Engineer: The target is the MTTase N-terminal domain of the ribosomal protein uS12 methylthiotransferase RimO, from Nitratidesulfovibrio vulgaris.

Target sequence: ISVYSISLGCPKNRVDTEHLLGSLGVAVQPVEHLSRADVVLINTCGFILPAVEESVRTIVETIDDLSGLRKRPLLAVAGCLVGRYGAKELASELPEVDVWLPNQDITAWPAMLAHALK

Starting antibody Fv: VH: QVQLVQSGAEVKKPGASVKVSCKASGYTFRRYKIHWVRQAPGQGLEWMGLIRPNSRTTKYNEKFRGKATMTSDTSASTAYMELSSLRSDDTAVYYCARSQIYSPRLDYWGQGTTVTVSS VL: DIVMTQSPSTLSASVGDRVTITCKASQDIETFLAWYQQKPGKAPKLLISDATSLESGVPSRFSGSGSGTEFTLTISSLQPDDFATYFCQQVDSLTPTFGQGTKLEIK

Structure prediction before any mutation:
Amino acid sequence: ISVYSISLGCPKNRVDTEHLLGSLGVAVQPVEHLSRADVVLINTCGFILPAVEESVRTIVETIDDLSGLRKRPLLAVAGCLVGRYGAKELASELPEVDVWLPNQDITAWPAMLAHALK
Amino acid sequence: QVQLVQSGAEVKKPGASVKVSCKASGYTFRRYKIHWVRQAPGQGLEWMGLIRPNSRTTKYNEKFRGKATMTSDTSASTAYMELSSLRSDDTAVYYCARSQIYSPRLDYWGQGTTVTVSS
Amino acid sequence: DIVMTQSPSTLSASVGDRVTITCKASQDIETFLAWYQQKPGKAPKLLISDATSLESGVPSRFSGSGSGTEFTLTISSLQPDDFATYFCQQVDSLTPTFGQGTKLEIK
């Protein structure tokens, strides 16, 4: 799986998400460009309002960037924003995001990504 | 500079409908929500609902469900609110205002549109 | 819904006075609160975001404080331009609610 990852400034989000997926058994090939990715993964922060604003701004800007691609990568979002608001509410607010990855069960992430990529 | 310019004042009879426009400029329209807020004469601010233009999703204050319809035209950077089955107590100033997606503070406001409903 | 209650409803004051307006939330909203100023015949103007952060161009005599359920807007030395109605707004939920407003009048 070709992955382009964006990790936002929360100390708990500093773990390289690509290495985390690898440790859970996903064969990850990191890429440096959105256009070459199978998955774009944003690992967010949401402990305080400025972090919520940064996280959502990044998601919205990425949605714009992906809308210009001929082959649109799968957009997945994880991290504290998801923990704060929950996947159901976030999906209703930002339907352009393909997968919302829950904080409380990171072992489910590989199956969720594999399912969405089908 | 961010600007929201609303359509002009309207005088309507009970039972009619009205459609108020809110034209945005100075920012990327699809990246923000547009809220509608009403203010009856001498009264406070009442949130009516919002639209997110990029996804065309809406959320309404339950008081206004079925009364207000919020739409947008992203190519024209314009949001609309239609009020149906007007009654005299719909007489108010109606504002559009902008927010970020997950921070609903209203950082820029339109000038307001006065809707007067009288026999 | 989160209910926002302002006090007082009307406040009479003189130029140079220090005034304080209170806003209470029905539940903990952390610092997710905004303050607005509205002059007669005009749209509201955002003054303070995140409970304490002054918006660009807002005079330093305005300040906000509080967290959780109780918040204050303070004007340290009232000026003629400050006579207006002030509203708080919770911004914790995506269905924002306003306080009922505080009208600041010349004494």

Analyst: The structures and binding effects here may be plausible, but all are computed rather than measured.

Engineer: Numbering sequentially along each chain, what does heavy-chain R105K do?

Analyst: It gives a predicted gain and becomes the incumbent. Arginine and lysine at this CDR-H3 position both form a salt bridge with target Glu53, so the contacts don't explain the difference.

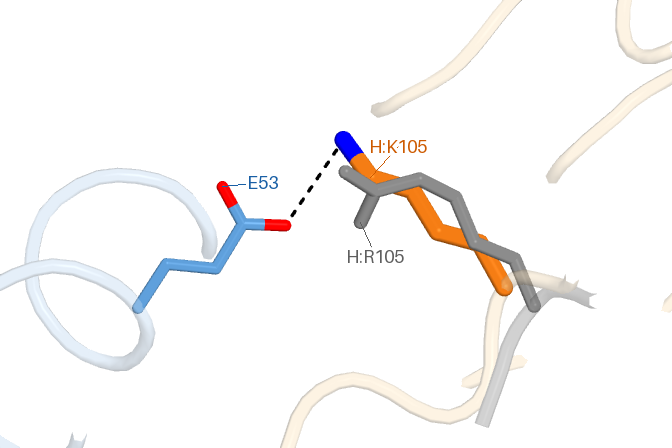
Heavy-chain R105K beside target Glu53, with the old side chain gray, the new one orange and the target's residues blue. Dashes in these pictures mark polar contacts in a single prediction; a bond that most other predictions lack is treated as absent in the text.

Engineer: What about heavy-chain S103I, in the same loop?

Analyst: This variant outperforms the incumbent in silico and replaces it. Serine hydrogen-bonds to target Glu53. Isoleucine gives up that bond but lies against target Leu49, Val52 and Glu53. Covering this partly nonpolar stretch of helix probably helps, though contacts also shift elsewhere.

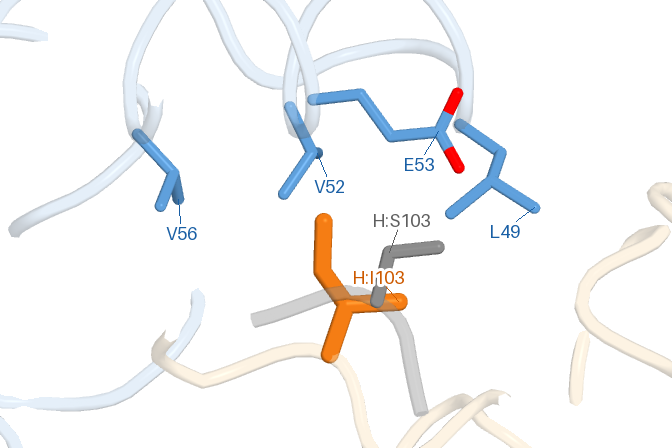
Heavy-chain S103I with target Leu49, Val52, Glu53 and Val56.

Engineer: And its neighbor, heavy-chain Y102E?

Analyst: That is expected to be a much weaker binder. Tyrosine sits among target Val56, Leu90, Glu93, Leu94 and Trp100 and hydrogen-bonds to the Leu90 backbone. Glutamate loses that bond and the Leu94 and Trp100 contacts, and brings negative charge near target Glu89 and Glu93. Lost packing and repulsion likely both contribute.

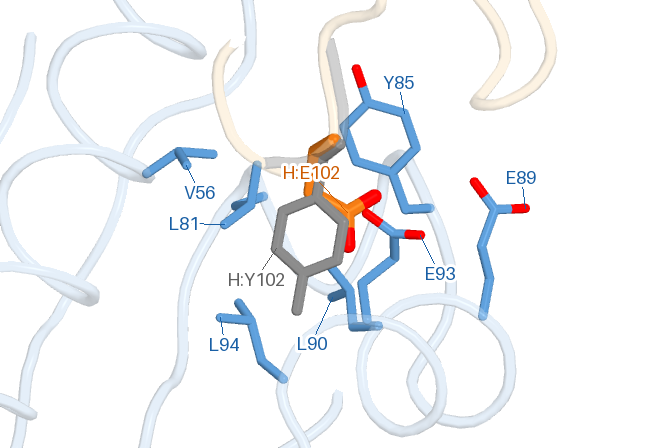
Heavy-chain Y102E with target Val56, Glu89, Leu90, Glu93 and Leu94.

Engineer: How does light-chain F32V fare, in CDR-L1?

Analyst: It brings a large predicted loss. Phenylalanine spans target Ile48, Leu49, Val52 and Arg84, whereas valine reaches only Leu49. The small branched side chain may be too short for this site.

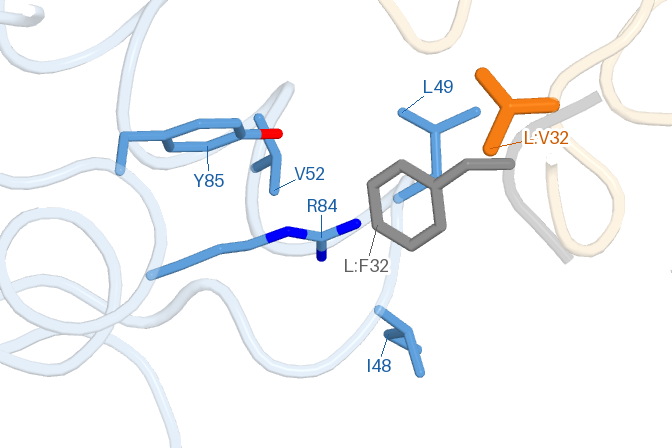
Light-chain F32V with target Ile48, Leu49, Val52 and Arg84.

Engineer: What happens with light-chain E30L?

Analyst: Predicted binding is about the same, and the incumbent stays. This CDR-L1 glutamate forms a salt bridge with target Arg84, while leucine only grazes Arg84 and Phe47. The bridge seems dispensable, perhaps because light-chain Asp92 also pairs with that arginine.

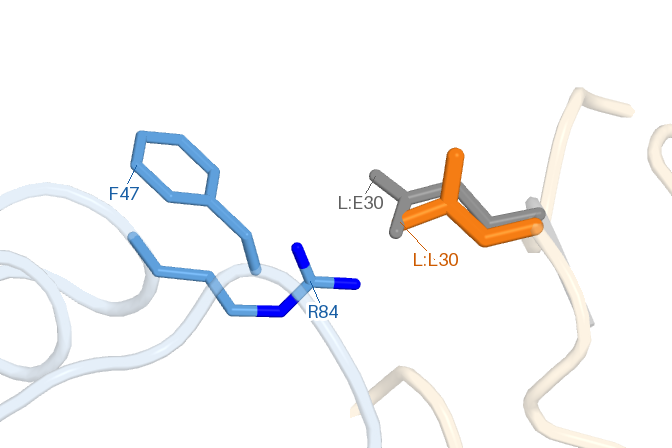
Light-chain E30L with target Phe47 and Arg84.

Engineer: And light-chain D50Y, in CDR-L2?

Analyst: It underperforms in silico. Tyrosine keeps aspartate's contact with target Leu49 and adds packing and a hydrogen bond to Glu53. However, heavy-chain Gln100 and Tyr102 lose hydrogen bonds to target Glu53 and Glu93, respectively. The bulky ring may unsettle more than it adds.

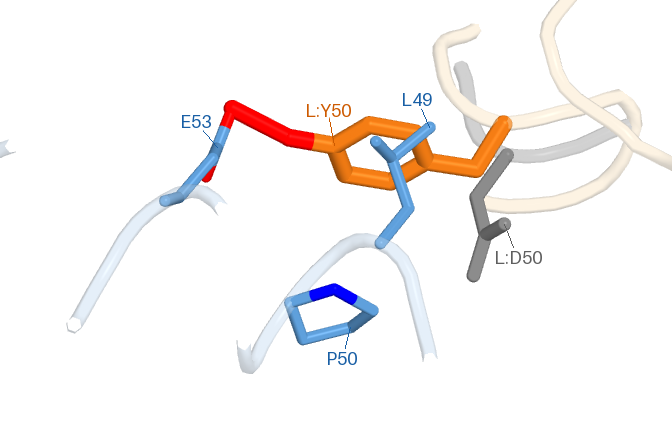
Light-chain D50Y with target Leu49, Pro50 and Glu53.

Engineer: Back in CDR-H3, what does heavy-chain I101Y do?

Analyst: It yields a large predicted gain and is the new incumbent. Isoleucine touches target Val60 and Leu94, while tyrosine rests against Glu93 and Leu94. Heavy-chain Arg52 also switches its salt bridge from target Glu96 to Glu93 and settles against Ser92 and Glu93. The benefit may come from the ring and this rearrangement together.

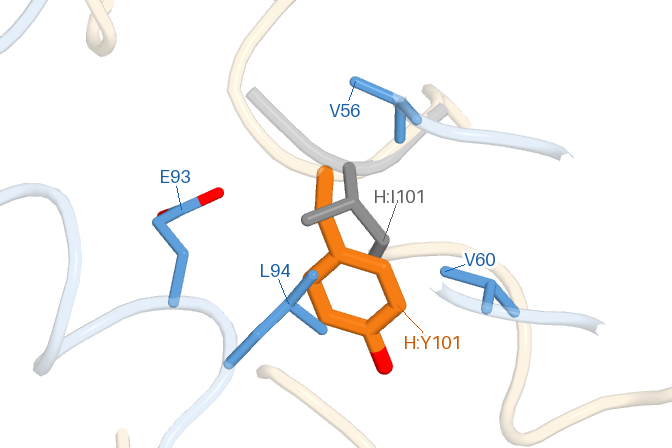
Heavy-chain I101Y with target Val56, Val60, Glu93 and Leu94.

Engineer: How does light-chain F32L compare?

Analyst: It is expected to be a weaker binder than the incumbent. Phenylalanine now contacts target Ile48, Leu49 and Arg84, and leucine retains only Leu49. The salt bridge from light-chain Glu30 to target Arg84 also goes. Being hydrophobic is apparently not enough here.

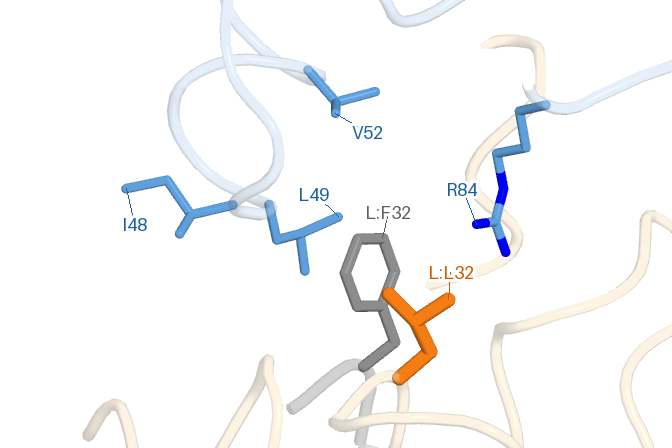
Light-chain F32L with target Ile48, Leu49, Val52 and Arg84.

Engineer: What about light-chain D50L?

Analyst: The predicted loss is large. Aspartate lies against target Leu49 and Pro50, but leucine meets only Leu49, and heavy-chain Gln100 loses its hold on target Glu53. Since tyrosine also does worse, a small polar side chain may fit best, although the contacts don't account for the size of the drop.

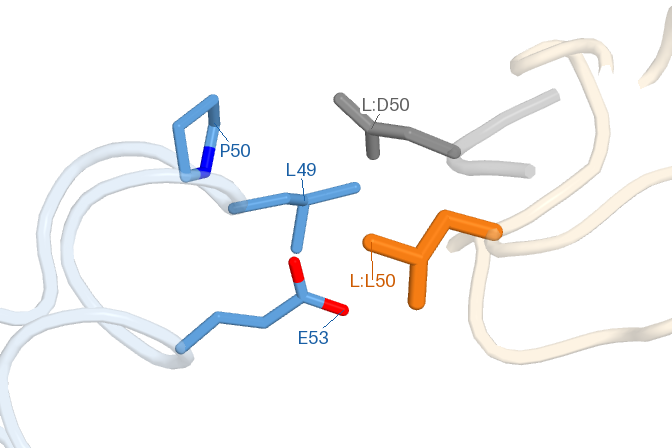
Light-chain D50L with target Leu49, Pro50 and Glu53.

Engineer: And heavy-chain I103Q?

Analyst: It underperforms by a wide margin in silico. Isoleucine covers target Leu49, Val52 and Glu53, but glutamine cannot be placed reliably, so its contacts are unknown. With serine also trailing isoleucine, the position appears to prefer a nonpolar side chain.

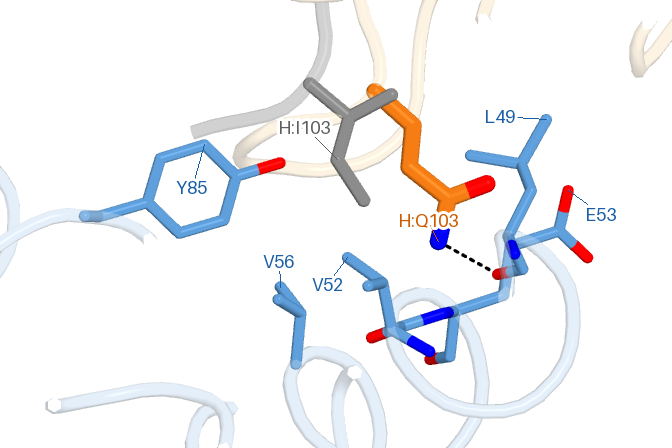
Heavy-chain I103Q with target Leu49, Val52, Glu53, Val56 and Tyr85.

Engineer: What does heavy-chain R52T do, in CDR-H2?

Analyst: This variant is expected to be a far weaker binder. Arginine forms a salt bridge with target Glu93, hydrogen-bonds to the Ser92 backbone and leans on both residues. Threonine merely touches Glu93. It probably lacks the reach and charge this acidic patch favors, and a new bridge from heavy-chain Arg31 to target Glu96 does not make up the difference.

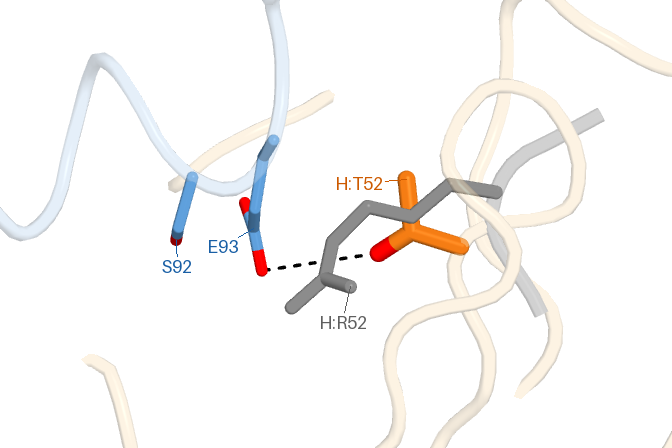
Heavy-chain R52T with target Ser92 and Glu93.

Engineer: How about light-chain L94I, in CDR-L3?

Analyst: It comes out roughly level in silico, so leucine stays. Both isomers contact target Tyr85, Glu89 and Glu93, which suggests that this surface accepts either branching pattern.

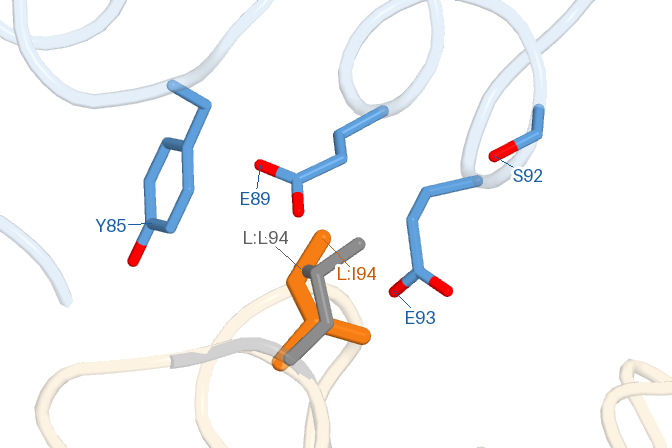
Light-chain L94I with target Tyr85, Glu89, Ser92 and Glu93.

Engineer: And heavy-chain Q100L, in CDR-H3?

Analyst: There is no clear predicted change, and the substitution is not kept. Glutamine touches target Glu53 and hydrogen-bonds to its backbone. Leucine loses the bond but lies along Glu53, Val56 and Arg57, so broader packing may offset the missing polar contact.

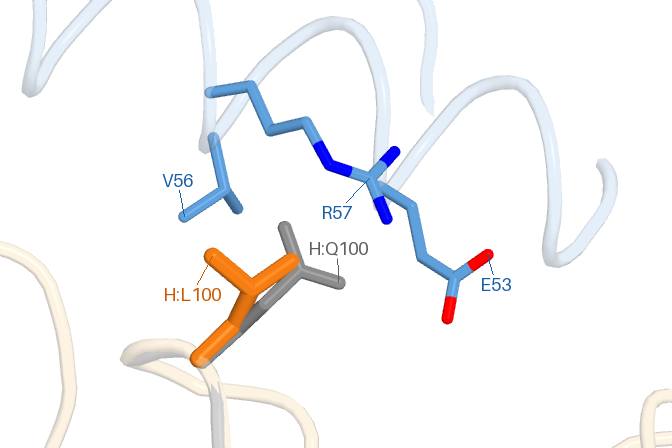
Heavy-chain Q100L with target Glu53, Val56 and Arg57.

Engineer: What happens with light-chain F32M?

Analyst: It is expected to bind about as well as the incumbent, which stays. Of phenylalanine's partners, target Ile48, Leu49 and Arg84, methionine keeps only Leu49. Valine and leucine do the same yet fare worse, so the contacts don't explain the tolerance. Methionine's length and flexibility may let it fill the space better.

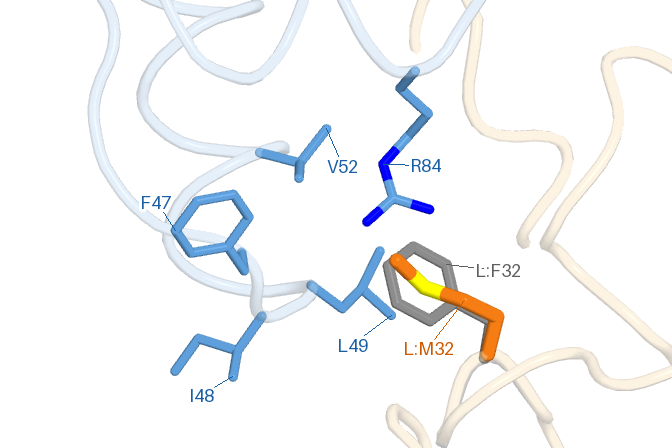
Light-chain F32M with target Phe47, Ile48, Leu49, Val52 and Arg84.

Engineer: Which design ranks highest overall?

Analyst: The one carrying heavy-chain I101Y/S103I/R105K, with the light chain unchanged. It is expected to be a much stronger binder than the start, and its interface is modelled with confidence.

Final sequence: VH: QVQLVQSGAEVKKPGASVKVSCKASGYTFRRYKIHWVRQAPGQGLEWMGLIRPNSRTTKYNEKFRGKATMTSDTSASTAYMELSSLRSDDTAVYYCARSQYYIPKLDYWGQGTTVTVSS VL: DIVMTQSPSTLSASVGDRVTITCKASQDIETFLAWYQQKPGKAPKLLISDATSLESGVPSRFSGSGSGTEFTLTISSLQPDDFATYFCQQVDSLTPTFGQGTKLEIK

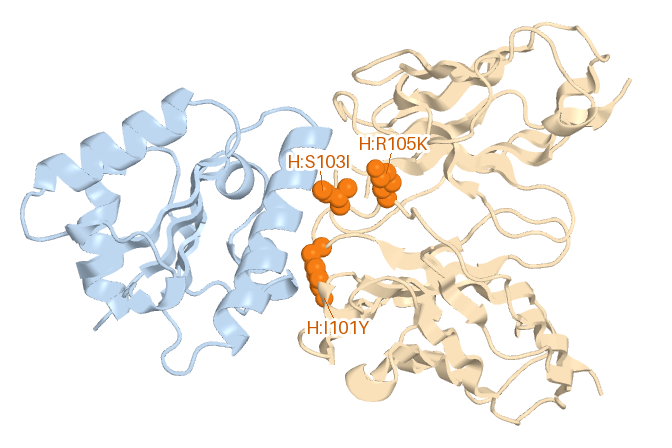
The whole final complex, with the target pale blue, the binder pale orange and heavy-chain I101Y/S103I/R105K as orange spheres.

Engineer: So what does this target want from a binder?

Analyst: The predictions favor an aromatic and nonpolar center in CDR-H3. Heavy-chain Tyr101 covers target Glu93 and Leu94, heavy-chain Tyr102 sits among target Val56, Tyr85, Leu90 and Leu94, and heavy-chain Ile103 meets target Leu49 and Val52.

Around that center, they favor positive charges facing the target's acids: heavy-chain Arg52 at target Glu93, and lysine over arginine at heavy-chain 105, facing target Glu53. Heavy-chain Arg30, Arg31 and Lys33 add modelled salt bridges, though no variant tests them.

On the light chain, the predictions favor phenylalanine or methionine at 32 and aspartate at 50, both beside target Leu49. Light-chain 30 and 94 and heavy-chain 100 tolerate the substitution tried at each. The choices to avoid are glutamate at heavy-chain 102, polar side chains at heavy-chain 103, a short neutral residue at heavy-chain 52, branched aliphatics at light-chain 32 and bulkier, more hydrophobic residues at light-chain 50.